# Fitting a minibinder to a PTS EIIB type-4 domain

A binding site that mixes exposed hydrocarbon with charged loops poses a problem of balance: a binder must cover the greasy surface without stripping water from polar groups and leaving them unpaired. The target here, a PTS EIIB type-4 domain-containing protein from the Terrabacteria group, presented such a site to an 85-residue helical minibinder.

Target sequence: MKNIVFARVDDRLIHGEVVTAWTPSYSINHIVIIDDVVASDPFQKRILKALAPTKVRVDAFTVEEGIAELKKPYNEKERILLLTKTPITYAKLVEGGIELPQVNLGGMGIRDERKPFIKNVACDEEEINAIRQMVDKGVHVFYQLVPEQRLIEITNLL

Starting binder: SEAVSVEGLHFILFGREDYDGYSPEEARELRRLHAEGLRIVRDERMTFHERVVAALRVAIEYAKVKGDAYLVRKFKELLREFSRE

Structure prediction before any mutation:
């Protein structure tokens, strides 16, 4: 299994908080985006790759491609920040056999059927169910906007 | 489908509307720029390339008002690249 150093939900994917706080805090050198729409859109990939620091590689995969890629051999020199727009994607990765000790809920804006959940995180019913599934499988799901902030447990809100 | 892709582009460039910590004048300008960016990416009379170039110009101003020097620099680099195509 590849070295997934940190896994985060952020519906903006790569933006100032990712680059300025999370990437250096974990010495990330590879951002892996799992999103079926982004993976199939060369233009969105081009923008996201341009937003990362020069020494940080960015790749985008579908769920199926991401499962296959992340199951490749461990390399301690490859330090992956995993990014998705929704916790549903992480639940699918876990079902696909990807080992995730923890998932950080970072940014999920209100849109569509999403309702406020905690701080800057809004979820719809499907997203709440995905979080429950991960927690039931022993994944530590928590809210934390930036590394310096105290993390907040979310299981009591489920 | 294509509407989701267009709104995805807008969200990558502008993010969510959260103006806490900005003056009323700044918040007003940020709202205007955010809405202008949305109109541009939805404008089917423009080619996708034209929409991206126009939206990047608005996103640069949006990032300036927010004080995000990193995004201002990155978006300017992207704008230069797209303008040569």
């Amino acid at each position: 299994m590849k070295n997934i150093v940190f896994a985060r939900v952020d519906d903006r994917l790569i933006h100032g908080e990712v680059v300025t706080a999370w990437t250096p805090s974990y010495s990330i050198n590879h951002i892996v985006i799992i999103d079926d729409v982004v993976a199939s859109d060369p233009f969105q990939k081009r923008i996201l790759k341009a937003l990362a620091p020069t020494k940080v590689r960015v790749d985008a995969f579908t769920v199926e491609e991401g499962i296959a890629e992340l199951k490749k051999p461990y390399n301690e020199k490859e330090r992956i920040l995993l990014l998705t727009k929704t916790p549903i994607t992480y639940a699918k990765l876990v079902e696909g056999g990807i080992e995730l000790p923890q998932v950080n809920l970072g940014g999920m804006g209100i849109r569509d059927e999403r309702k406020p959940f905690i701080k800057n995180v809004a979820c719809d019913e499907e997203e709440i169910n995905a979080i429950r599934q991960m927690v039931d499988k022993g994944v530590h799901v928590f809210y934390q906007l930036v590394p310096e902030q105290r993390l907040i447990e979310i299981t009591n809100l489920l | 489908s294509e509407a989701v892709s267009v709104e995805g582009l807008h969200f990558i460039l502008f993010g969510r509307e959260d103006y806490d910590g900005y003056s009323p004048e700044e918040a007003r300008e940020l709202r205007r720029l955010h809405a202008e960016g949305l109109r541009i990416v939805r404008d089917e009379r423009m080619t996708f390339h034209e929409r991206v170039v126009a939206a990047l110009r608005v996103a640069i101003e949006y990032a300036k008002v927010k004080g995000d020097a990193y995004l201002v620099r990155k978006f300017k680099e992207l704008l230069r690249e797209f303008s040569r195509e």

All structures and outcomes below were predicted by computation, and none was checked by experiment. Each variant was made from the incumbent, the best design up to that point, and compared with it. Mutations always refer to the binder.

## The target's helical face

The first variant was I12L+F82E. Binder Ile12, in helix 1, lay against target Gln44 and Leu48, while binder Phe82, in helix 4, covered target Phe43 and Arg46. Predicted affinity was essentially unchanged, and the starting design stayed. Leu12 added target Ile47 to its contacts. Glu82 formed a salt bridge with Arg46 as binder Glu85 lost its own, so one charge pair may simply have replaced another.

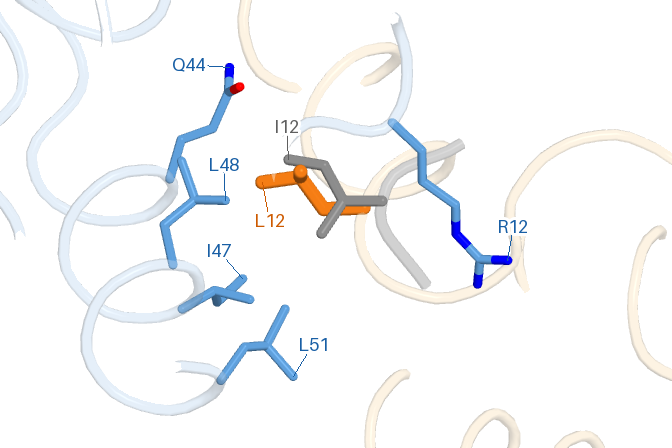
I12L near target Arg12, Gln44, Ile47, Leu48 and Leu51, with the old side chain gray, the new one orange and target residues blue. Dashes in these pictures mark polar contacts in a single prediction; only those that persist from model to model count as bonds in the text.

V52K+E85L altered binder Val52, which touched target Phe43 from helix 3, and the terminal Glu85, which paired with target Arg46. Predicted affinity fell, and the pair was discarded. Lys52 still reached Phe43, but Leu85 found no lasting partner and binder Phe82 lost contact with Arg46. Either the missing salt bridge or a charge beside the hydrophobic patch could have been responsible.

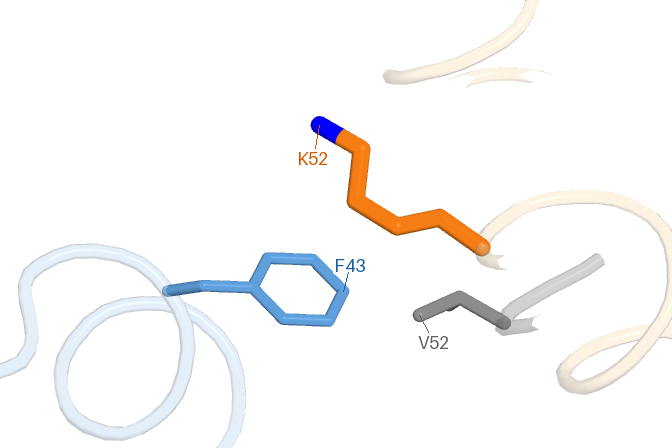
V52K beside target Phe43.

In K74V+F82S, binder Phe82 was replaced along with Lys74, also in helix 4, which rested on target Leu51 and hydrogen-bonded to the backbone of target Ala52. The result was a large predicted loss, leaving the incumbent in place. The complex could not be modelled reliably, so the new contacts were unknown. Shortening both side chains plausibly removed too much of the binding face, but neither mutation could be blamed alone.

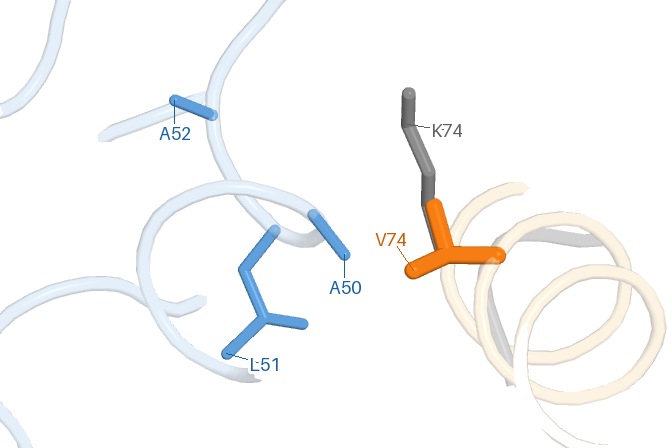
The site of K74V, with target Ala50, Leu51 and Ala52.

## The target's polar loops

R16G removed the side chain of binder Arg16, in the loop after helix 1, which only grazed target Asp11, Gly109 and Asn120. The modelled interaction got stronger, and this variant became the incumbent. The Gly16 backbone hydrogen-bonded to Asp11, and binder Glu17 made a main-chain hydrogen bond with target Ile110. Binder Phe11 also reached target Lys85 and Arg111, although binder Lys74 lost its bond to target Ala52. Glycine's small size and flexibility probably let the loop settle closer.

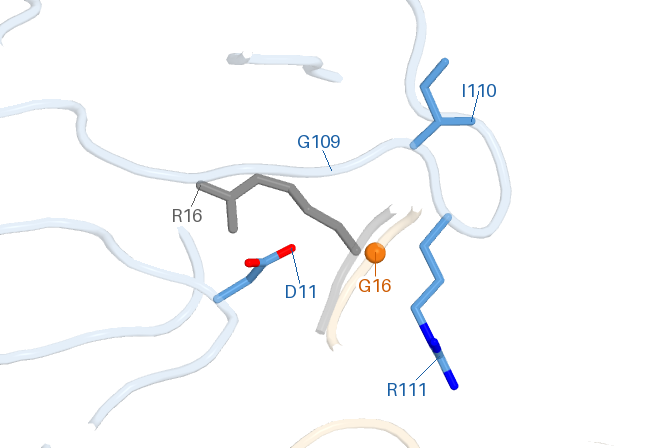
R16G with target Asp11, Gly109, Ile110 and Arg111, the old binder superimposed on the new pose.

Next came D18A+R80E. Binder Asp18, in the same loop, touched and hydrogen-bonded to target Asn120, whereas Arg80 in helix 4 had no persistent target contact. Predicted affinity rose, and both mutations were carried forward. Ala18 stayed against Asn120, which now bonded to the backbone of binder Asp20, while Glu80 remained out of contact. A better-seated loop was one possible cause, but an indirect electrostatic effect of Glu80 could not be excluded.

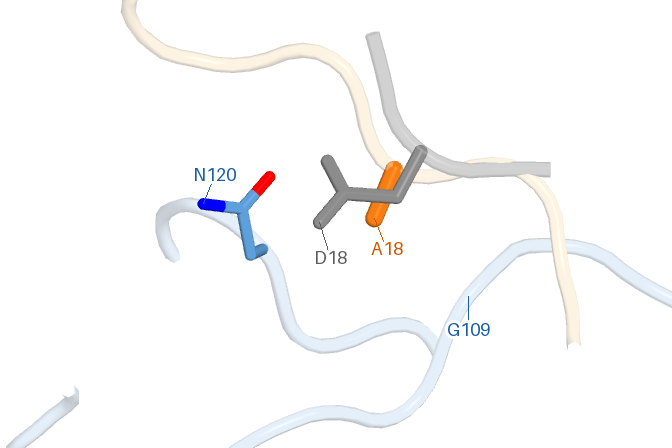
D18A with target Gly109 and Asn120.

L71R put a charge in helix 4 where binder Leu71 had contacted target His15 and Leu51. By the score it was level with the incumbent, and it was not kept. Arg71 retained those contacts and hydrogen-bonded to the backbones of target Arg12 and Ile14, while binder Asp68 gained a salt bridge with Arg12. Repulsion between the two neighbouring arginines may have cancelled these additions.

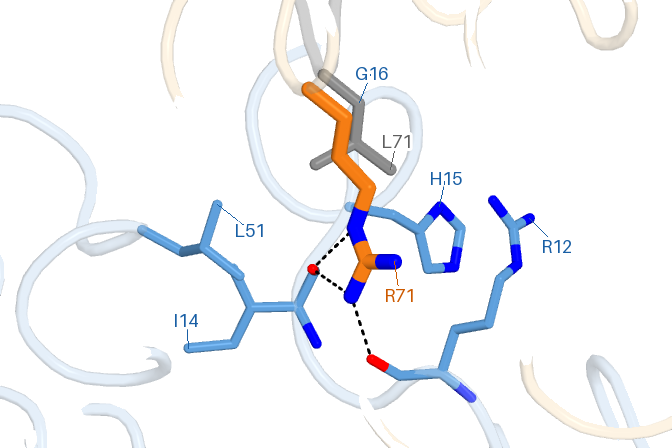
L71R among target Arg12, Ile14, His15, Gly16 and Leu51.

G15K added a side chain to binder Gly15, a loop residue whose backbone bonded to target Arg111. Predicted affinity hardly moved, so glycine stayed. Lys15 lay against target Arg12, and helix 1 gained contacts with target Phe43 and Ile47, but the loop lost its backbone bonds to target Asp11 and Ile110. The binder appeared to have traded contact in one region for contact in another.

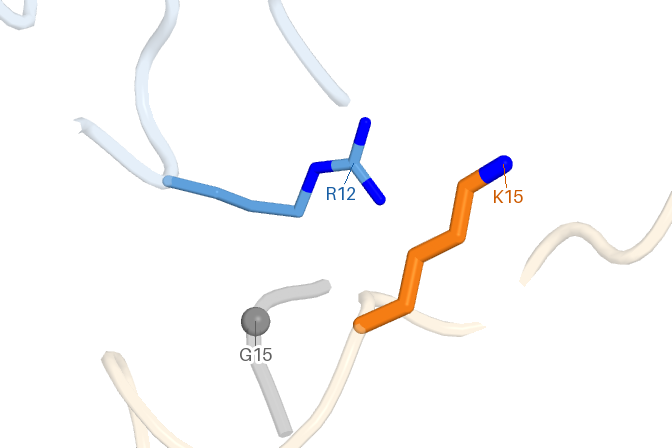
G15K beside target Arg12, the old binder superimposed on the new pose.

I12L+L71R combined two earlier mutations, replacing binder Ile12, on target Gln44 and Leu48, and binder Leu71, on target His15 and Leu51. There was no clear predicted gain or loss, and the incumbent stood. Leu12 again reached target Ile47, and Arg71 repeated its backbone bonds close to the positive charge of target Arg12. The cost of dehydrating and crowding charges may have offset the extra contacts.

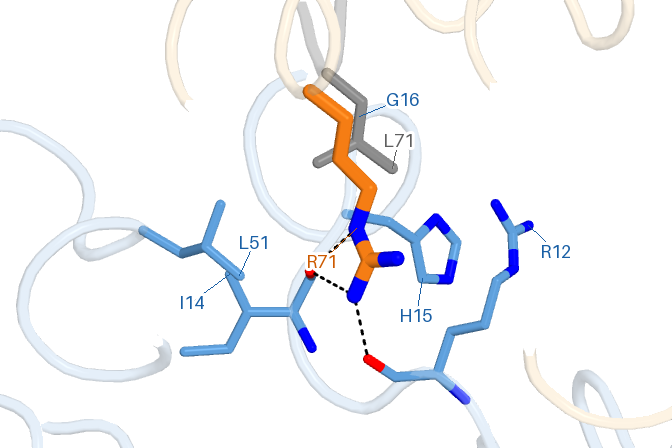
L71R in the double variant, with target Arg12, Ile14, His15, Gly16 and Leu51.

## Binder helices 3 and 1

F48V shrank binder Phe48, the helix 3 residue whose ring met target Phe43. The modelled interaction was about as strong as before, and the mutation was not adopted. Val48 still touched Phe43, suggesting that this contact did not require an aromatic ring.

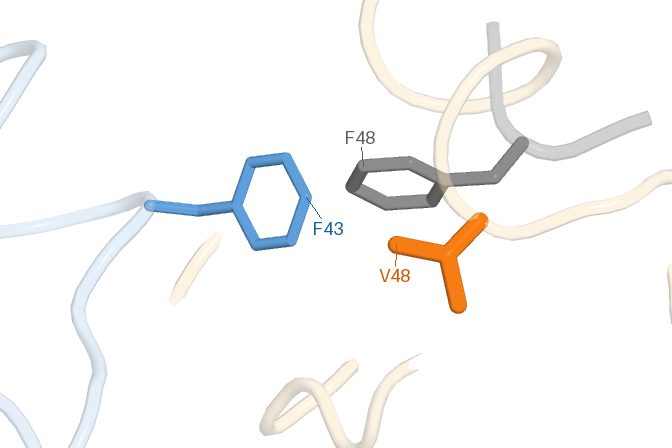
F48V beside target Phe43.

F48W placed a larger ring at the same contact with target Phe43. This variant also tied with the incumbent, so Phe48 remained. Trp48 kept the contact, while binder Leu78 and Phe82 lost theirs with target Ile47. Position 48 seemed to accept hydrophobic side chains of quite different sizes without rewarding bulk.

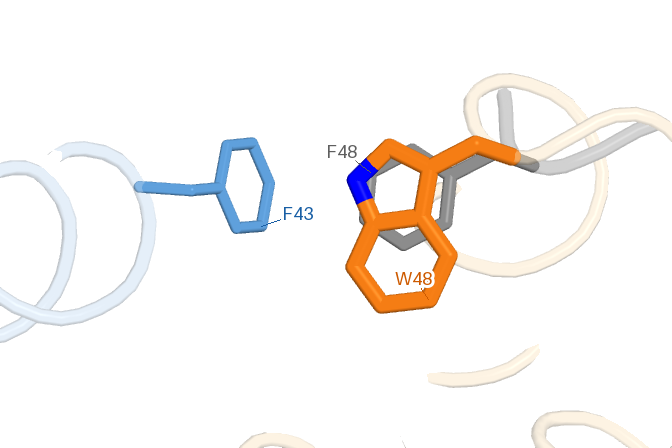
F48W beside target Phe43.

F11S replaced binder Phe11 in helix 1, whose ring lay among target Asp11, Lys85 and Arg111. It brought a large predicted gain and became the new incumbent. Ser11 hydrogen-bonded to Lys85. Along the same helix, binder Ser5 and Leu9 now met target Phe43, with Leu9 also reaching target Ile47, although binder Leu71 left target Leu51. The ring had probably screened charged groups from water without offering them a hydrogen bond. A small hydroxyl side chain could supply one and may also have let the helix sit closer.

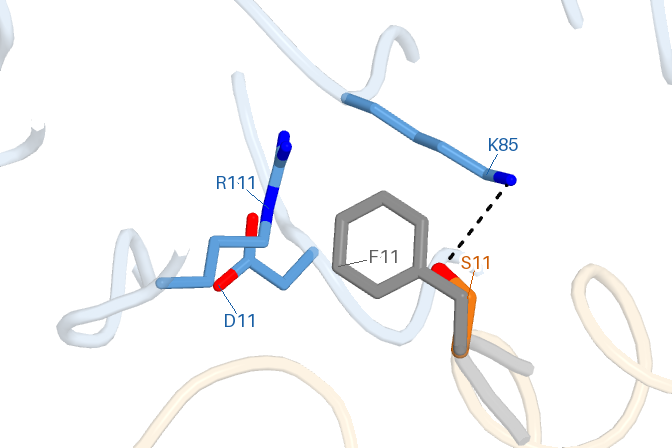
F11S among target Asp11, Lys85 and Arg111.

S5N lengthened binder Ser5, which hydrogen-bonded to target Asp41 and touched target Phe43. The variant was inferior by the score and was dropped. Asn5 only brushed target Val37, Asp41 and Gln44, and binder Leu9 lost its hold on target Phe43 and Ile47. Although also polar, the amide apparently could not reproduce serine's short-range geometry.

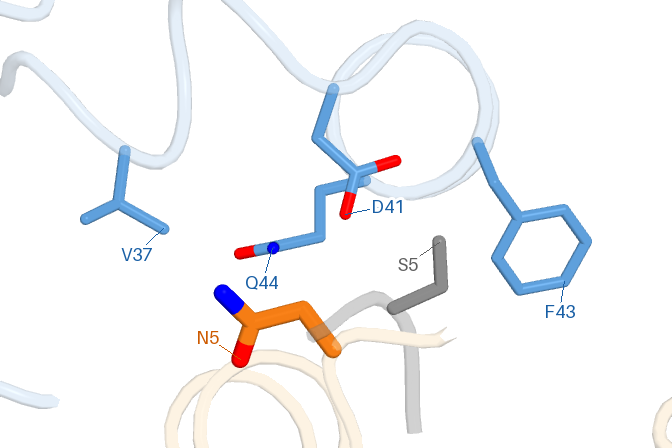
S5N with target Val37, Asp41, Phe43 and Gln44.

One helical turn along, G8R replaced binder Gly8, which made only glancing contact with target Gln44. Predicted affinity was far lower, and glycine was retained. Arg8 lay against target Val37 and Gln44 and even formed a salt bridge with target Asp41, but binder Ile12 lost target Ile47. The contacts alone did not explain so large a loss; the added bulk may have disturbed the seating of helix 1.

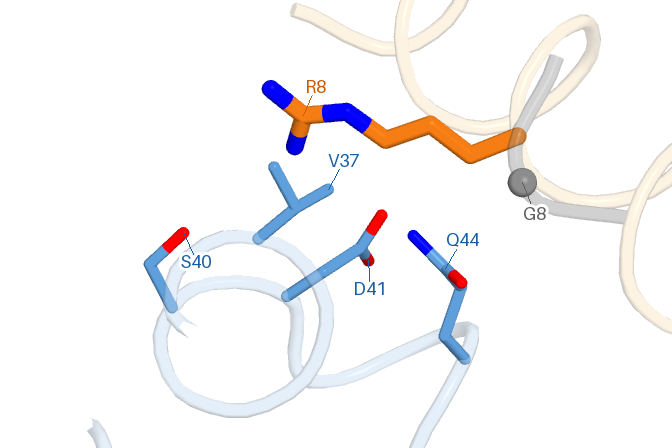
G8R with target Val37, Ser40, Asp41 and Gln44.

## Binder helix 4 and the loop facing target Asn120

L78I moved the branch point of binder Leu78, which sat on target Ile47 and Ala50. Predicted affinity held steady, and the incumbent was kept. Ile78 touched target Ala50 and Leu51, while binder Lys74 lost Leu51 and binder Ile12 lost Ile47. The hydrophobic packing seemed to have been rearranged without net benefit.

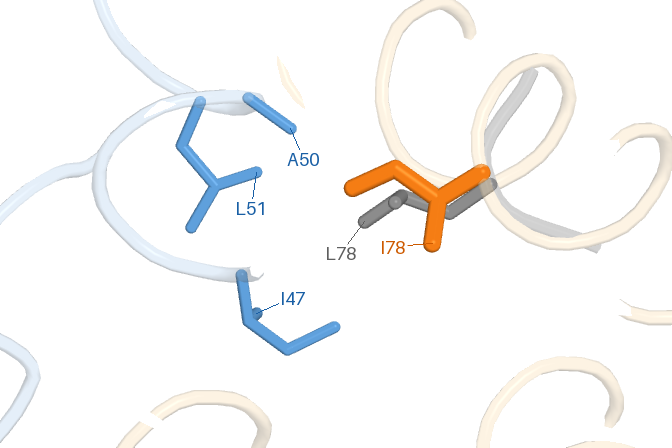
L78I with target Ile47, Ala50 and Leu51.

A18N+D20E changed two binder loop residues. Ala18 touched target Asn120, while Asp20 lay against target Lys119 and bonded to Asn120 through its backbone. The variant was neither superior nor inferior by the score and was set aside. Asn18 hydrogen-bonded to the backbone and side chain of Asn120, and Glu20 formed a salt bridge with Lys119, but binder Tyr19 lost its backbone bond to Asn120. Such polar pairs compete with water, which may explain why they brought no net advantage.

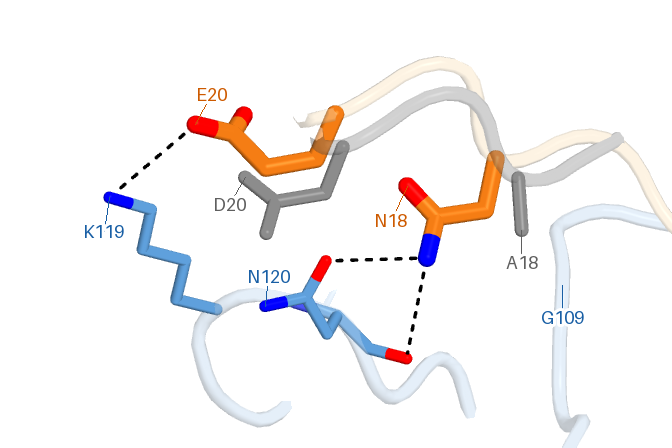
A18N+D20E with target Gly109, Lys119 and Asn120.

## The whole interface

The best design was R16G+D18A+R80E+F11S. Its predicted affinity was far higher than that of the starting binder, and its interface was modelled with confidence.

Final binder: SEAVSVEGLHSILFGGEAYDGYSPEEARELRRLHAEGLRIVRDERMTFHERVVAALRVAIEYAKVKGDAYLVRKFKELLEEFSRE

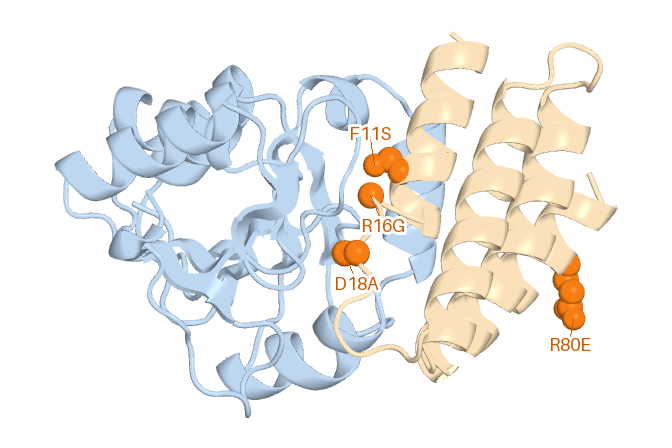
The final complex, with the target pale blue, the binder pale orange and side chains that differ from the start as orange spheres.

The predictions favored hydrophobic cover for target Phe43, Ile47, Leu48, Ala50 and Leu51, supplied chiefly by binder Leu9, Ile12, Phe48, Val52, Tyr70, Phe75, Leu78 and Phe82. Positions 12, 48 and 78 tolerated the other hydrophobic residues tried. At the rim, binder Glu81 and Glu85 paired with target Arg46, and binder Lys74 lay along target Leu51. The paired mutations V52K+E85L and K74V+F82S were both disfavored on this face.

Elsewhere, the predictions favored small binder residues: Ser5 bonding to target Asp41, Ser11 bonding to target Lys85, Gly8 leaving room beside helix 1, and Gly16 in a loop whose backbone engaged target Asp11, Ile110 and Asn120. They argued against the longer side chains tried at positions 5, 8 and 16, and against a phenyl ring among the charges around position 11. Extra hydrogen bonds or salt bridges gave no predicted gain where they crowded a like charge or displaced existing contacts.